# Designing a minibinder for a phospholipid-binding protein

The target is a PBP family phospholipid-binding protein from Actinomycetes.

Target sequence: MSENVTESDETFSLTSSATPDGTVVAPPQLVEALGGQNLSPDLAWSDAPEGTRSFAVTCYDPDAPTGSGFWHWVAWDIPATAASLPQGVAREDAGSPIRQAVNDFGNVGYDGPEPPAGAPHRYQFSIHALPAETLGVEHGAANVQARFAIFTQQLASTSLTARYQVTG

Starting binder: GLSPEEMKRLIEEMRRRVAEAKSLREMIDVYYELVEANPDLTAEQRRELAKEMIKMMNEKLASSSSSSSSQ

Structure prediction before any mutation:
Amino acid sequence: MSENVTESDETFSLTSSATPDGTVVAPPQLVEALGGQNLSPDLAWSDAPEGTRSFAVTCYDPDAPTGSGFWHWVAWDIPATAASLPQGVAREDAGSPIRQAVNDFGNVGYDGPEPPAGAPHRYQFSIHALPAETLGVEHGAANVQARFAIFTQQLASTSLTARYQVTG
Amino acid sequence: GLSPEEMKRLIEEMRRRVAEAKSLREMIDVYYELVEANPDLTAEQRRELAKEMIKMMNEKLASSSSSSSSQ
């Protein structure tokens, strides 16, 4: 085992109790305008690739009619020793190494689904394994800067997808 | 892959182009144009080049976020 790395033995995976893969986004995760609490979901992951020194998390709606989707959450510098995040990661916490970008609502941290009335939207939560302890991007950065760094540095990523629909 | 000297020249070319960039999008475009122009880059060298771009972005954005600078 220690001298052999076999890709078939381990699978990088992501789960959530609040918003499991393939389900409807739970009420606490929705914006307040939809009756929610605007809290990031709990996330748990396992089997990150060898060489992981930190993690990043993103929440992306590819169905938003903006030409480039809608980024609800981009967070990074999560310690390699972590295997989970609690519900409601604080937007500001001087005692935490976790850094967060300005999302597409214009706020630092997570803001929940608020799709227009119509077809359901997908909300893709991804965990990204990174080879350095820090990404080199400051808290409060534009999410496109943080996303460039995450996607060009990542060793691997995995996702869960939930949906939400506002019916007309 | 590129030699160490070729990588050094590529990073300096990137720095020159970033100096003229007026937005994050233009900086990102510089990175991808250089990667496209250099198909011999290995995955690790692309990651190295991106690390340098991340540093250049930080430097440029820090100077533009405050007219008097916080230093």

Every structure and outcome here is a computer prediction, and none was measured in a lab.

## Helix 3 and the edge of helix 2

What happens if the starting binder, our first baseline, takes the swaps R47L+M57Y in helix 3? The result is a large predicted loss. In the baseline, R47 rests against target Q153 and hydrogen-bonds to it through the binder's backbone, while M57 lies against target F148. Leucine removes a charge and tyrosine adds rigid bulk, but the new design has no reliable pose to show which matters.

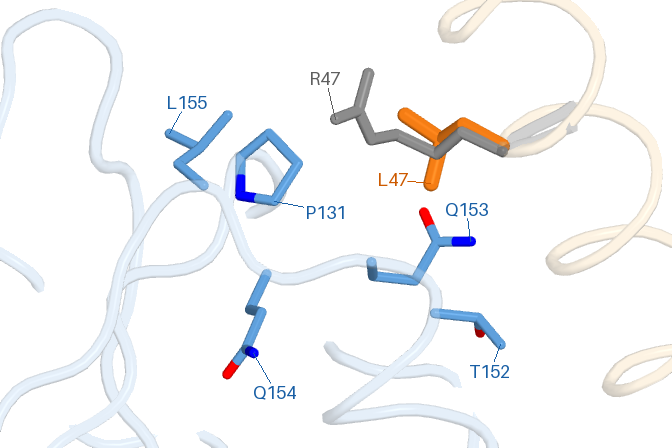
R47L, overlaid on the baseline's pose near target T152, Q153 and Q154, with the old side chain gray, the new one orange and the target blue. Only one of the repeated predictions is pictured each time, with dashes for its possible hydrogen bonds; only those that persist from model to model count as bonds in the text.

How does R47N+A50Y fare? It ranks far lower. Binder A50 sits against target T152, where a tyrosine ring may not fit, and asparagine has much less reach than arginine. Both explanations are tentative, since the binder cannot be placed with confidence.

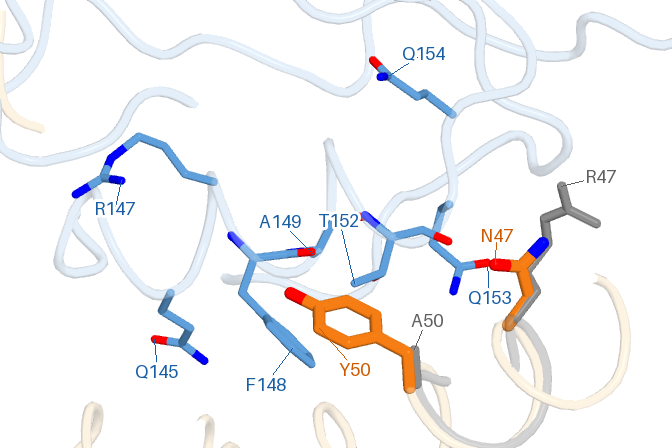
R47N+A50Y, overlaid on the baseline's pose beside target F148, T152 and Q153.

What about L24M+K51T, with one swap in helix 2 and the other in helix 3? The ranking is essentially unchanged, so the baseline stays. Methionine keeps leucine's contact with target Q145 and also reaches V144. Threonine hydrogen-bonds to target Q153, which lysine only grazed. Added contacts do not always improve a design.

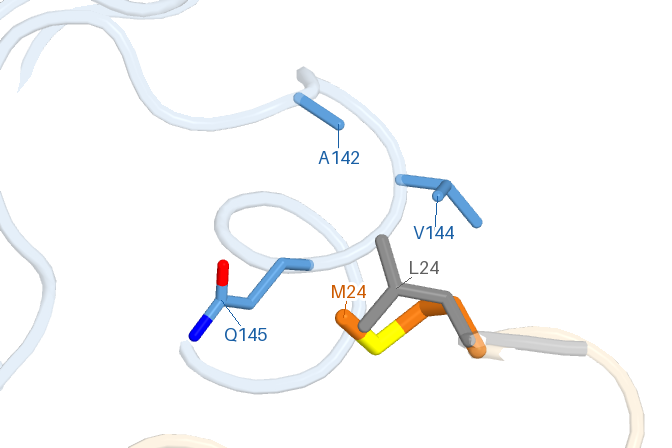
L24M beside target A142, V144 and Q145.

Suppose asparagine goes into helix 3 twice, as R47N+M57N? This design is predicted to bind far worse, and its pose is uncertain. Methionine gave target F148 a flexible, nonpolar partner, a role that a short amide probably fills poorly. The arginine beside target Q153 is gone too, so the effects cannot be separated.

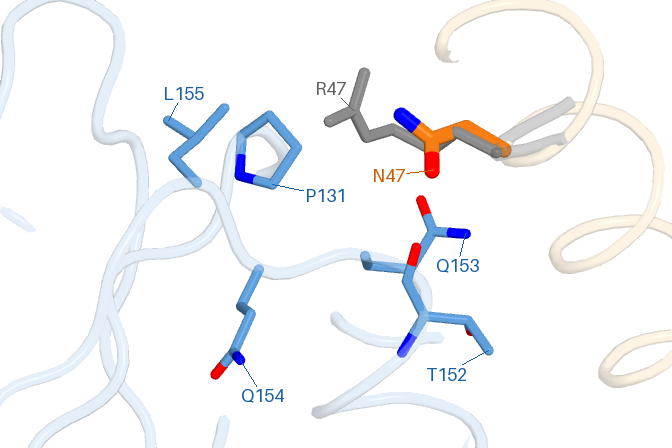
R47N, superimposed on the baseline's pose near target P131, T152 and Q153.

Where does R47K+I54R land? It ranks far below the baseline, with no dependable placement on the target. Lysine preserves the positive charge at binder position 47, though not arginine's shape. I54 was nestled against target F148, A149 and Q153, and putting a charge into that largely nonpolar spot is plausibly costly.

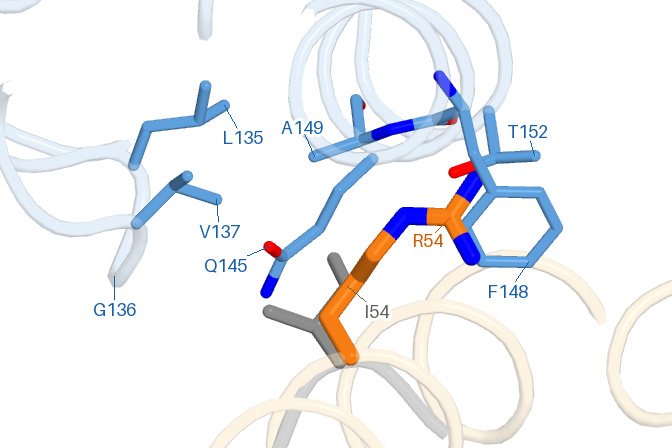
I54R, overlaid on the baseline's pose among target V137, F148 and A149.

And L24T+I54L? The pair is predicted to destabilize the complex. Threonine keeps the contact with target Q145 and adds V144. Leucine still meets target A149, but it touches V137 in place of F148 and Q153. Leucine and isoleucine differ only in branching, so shape may matter here, although the more polar residue at binder position 24 could also contribute.

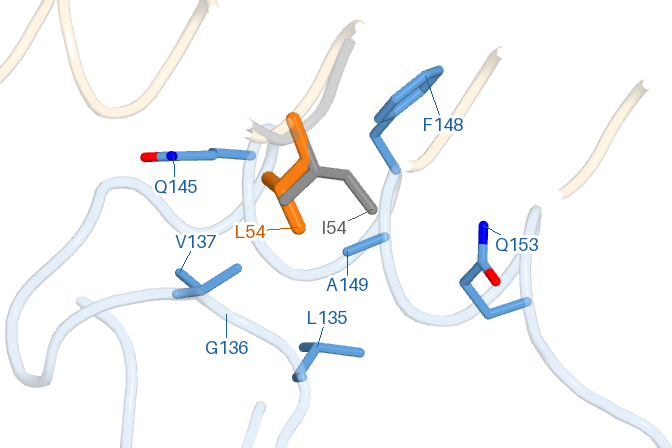
I54L with target V137, F148, A149 and Q153.

## Positions away from the interface

What do you expect from E20N+S66L, in a binder loop and the far end of helix 3? It brings a predicted gain and becomes the baseline. Neither position holds a lasting contact with the target before or after, and binder L24 even loses its contact with target Q145, so the contacts do not explain the result. Leucine favors helices more than serine does, which makes an effect on the binder's own fold one possibility.

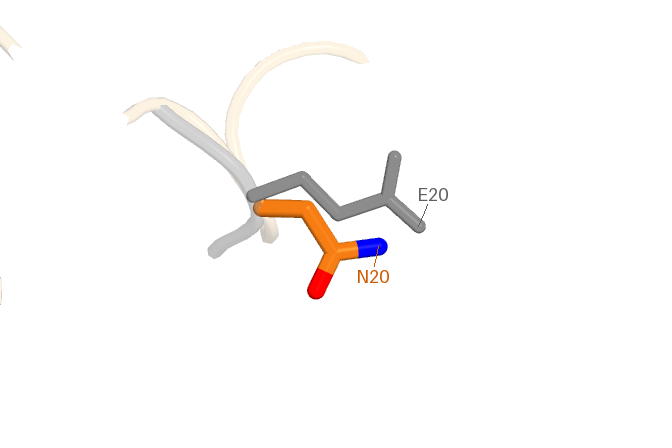
E20N, with no target residue near enough to draw.

## Around the target's Q153

With those swaps carried forward, what does R47I+L61N do in helix 3? It is predicted to destabilize the complex greatly. Isoleucine still leans on target Q153, but the backbone hydrogen bond disappears. Asparagine hydrogen-bonds to target Q145, which L61 only brushed, and binder K51 and M57 settle against target Q153 and Q145, respectively. These additions apparently do not make up for what is removed.

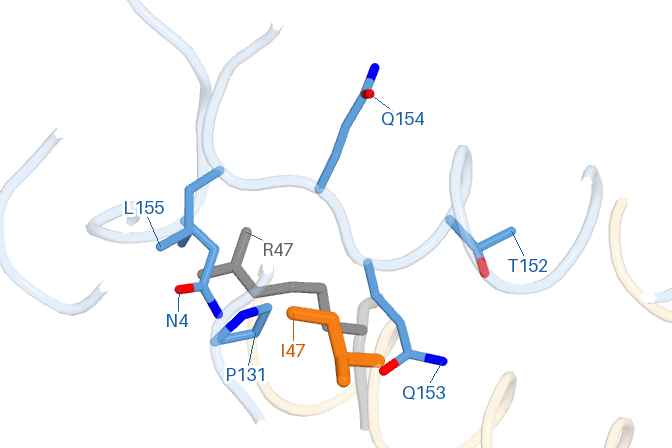
R47I near target P131, T152, Q153 and Q154.

How do the same positions respond to R47N+L61K? The answer is a large predicted loss. Asparagine makes a hydrogen bond to target Q153, but lacks the packing and backbone bond seen with arginine. K61 has no persistent target contact. Because L61 had so little contact to lose, suspicion falls on binder position 47, though this design does not isolate it.

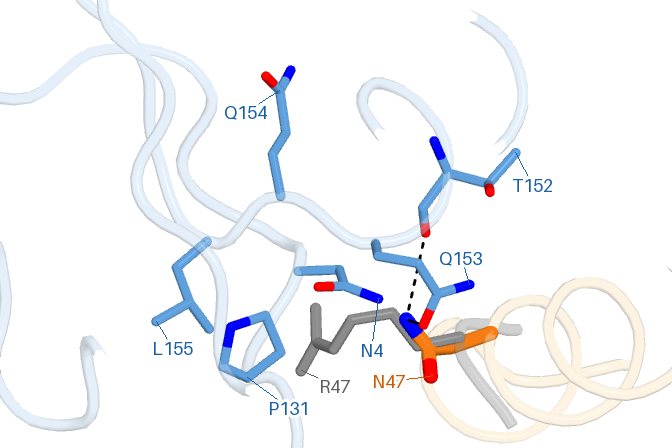
R47N beside target T152, Q153 and L155.

Which way does K51R+S70D move the ranking? It ranks higher and becomes the new baseline. In helix 3, arginine hydrogen-bonds to target Q153, which lysine scarcely reached, while position 70 in the binder's tail has no stable contact either way. Arginine's long side chain and hydrogen-bond donors suit a glutamine partner. Yet threonine here also bonded to Q153 in a design with no predicted gain, so arginine's geometry or the new charge in the tail may matter too.

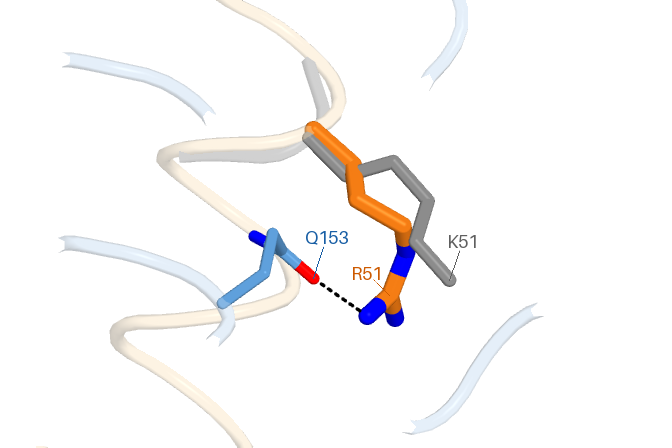
K51R beside target Q153.

From this baseline, what follows from R51E+M53G? The design is predicted to bind much worse. Glutamate reverses the charge and loses the hydrogen bond to target Q153. Glycine removes the side chain that lay against target F148 and may also loosen helix 3. Binder L24, I28 and I54 pick up contacts with target Q145, V144 and Q153, respectively, without rescuing the design.

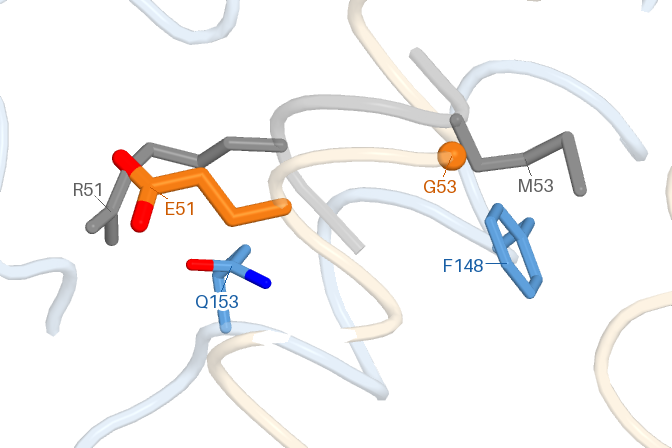
R51E+M53G with target F148 and Q153.

## The face over the target's F148 and its neighbors

What if lysine returns to position 51 alongside a helix 2 swap, in Y32Q+R51K? The design ranks far lower. The hydrogen bond from R51 to target Q153 goes, glutamine fails to replace tyrosine's contact with target F148, and binder L24 slips off target V144. This drop is larger than the predicted gain that came with R51, which suggests that the aromatic ring at position 32 matters as well.

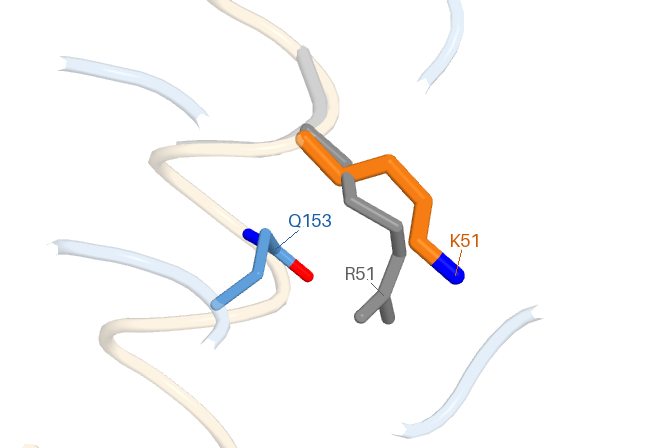
R51K next to target Q153.

How does the interface take Y31H+I54Y? It suffers a large predicted loss, and no trustworthy pose emerges. In the baseline, Y31 on helix 2 spans target F148 and T152, while I54 fits against target F148 and A149. The smaller histidine may cover too little and the new tyrosine may crowd its site, but neither idea is tested alone.

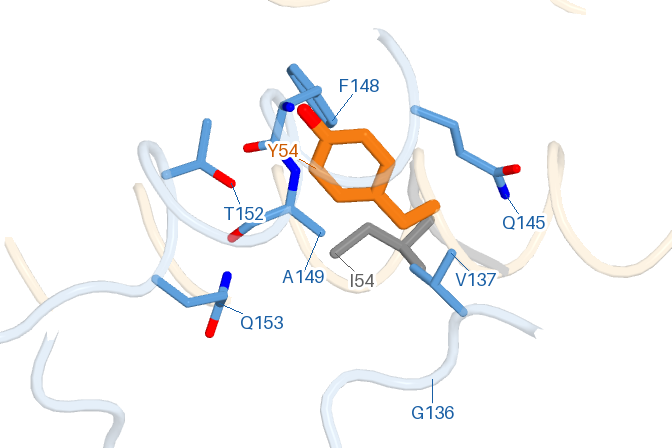
I54Y, superimposed on the baseline's pose near target V137, F148 and A149.

What happens when tyrosine and arginine trade places, in Y32R+R47Y? The exchange is predicted to destabilize the complex severely. Arginine at 32 loses the contact with target F148. Tyrosine at 47 lies against target P131 and Q153 and hydrogen-bonds to the latter, and binder L24 regains target Q145. However, the bonds between R47 and target Q153, which in this baseline involve the backbone of each partner, are gone. The kind of contact may count for more than simply touching.

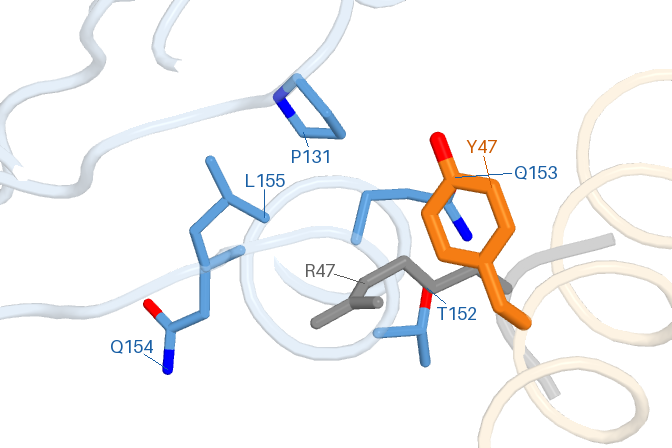
R47Y among target P131, T152 and Q153.

What would you guess for R47A+A50T? It ranks much lower, and the binder's placement is unreliable. Alanine strips away most of the side chain that lay along target Q153. Binder A50 sits close against target F148 and T152, where threonine's branched, polar side chain may be awkward. As with the earlier tyrosine at 50, the accompanying swap at 47 clouds the cause.

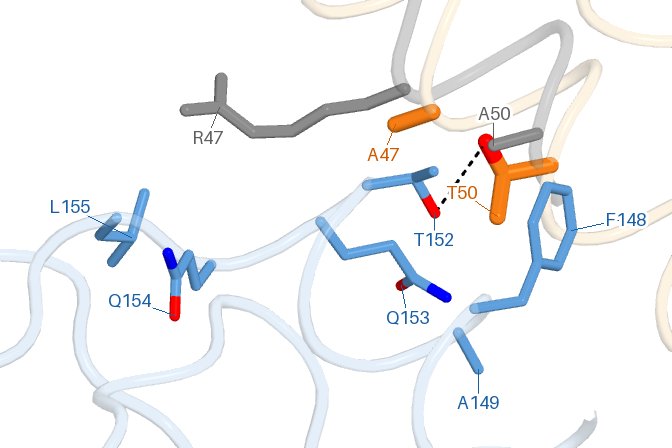
R47A+A50T, overlaid on the baseline's pose by target F148, T152 and Q153.

How does helix 2 handle L24V+I28L? The design is predicted to bind far worse. Valine still meets target V144 and leucine still meets target F148, but nearby binder Y31 loses touch with target T152. A shift in how the helix sits is possible, though the contacts hardly explain so large an effect.

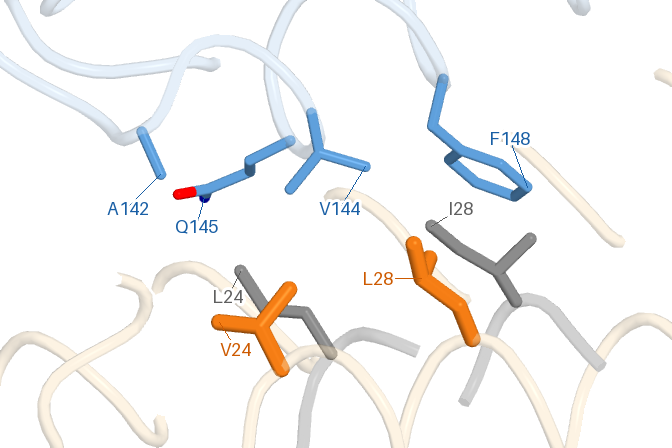
L24V+I28L facing target V144, Q145 and F148.

## The whole interface

The best design carries E20N+K51R+S66L+S70D. It ranks far higher than the starting binder, and its interface is predicted with confidence.

Final binder: GLSPEEMKRLIEEMRRRVANAKSLREMIDVYYELVEANPDLTAEQRRELAREMIKMMNEKLASSSLSSSDQ

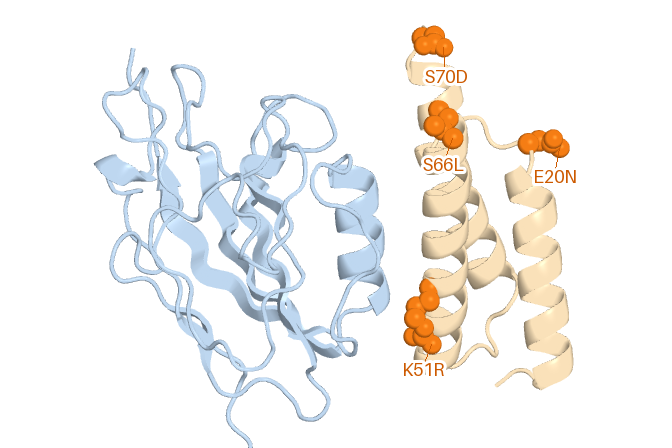
The whole final complex, with the target pale blue, the binder pale orange and the side chains that differ from the start as orange spheres.

So what does this target want from a binder? Since the swaps all come in pairs, the preferences of single positions are inferred. The predictions favor a nonpolar cradle around target F148, built from the binder's aromatic Y31 and Y32, branched I28 and I54, flexible M53 and M57, and small A50. Y31 and A50 also cover target T152, I54 meets target A149, and L24 rests on target V144.

Around that core, the predictions favor specific polar partners. Binder R47 packs against and hydrogen-bonds to target Q153, and every design that replaces it ranks far lower. R51 bonds to the same glutamine. Binder N58 bonds to target Q145 and the backbone of G136, although no swap tests it. N20, L66 and D70 belong to the favored design without steadily touching the target.

The predictions argue against replacing R47, adding bulk or charge at 54, enlarging 50, or trading the side chains around target F148 for polar residues or glycine. Even among similar hydrophobic residues, they favor keeping the original shapes, with leucine at 24 and isoleucine at 28 and 54.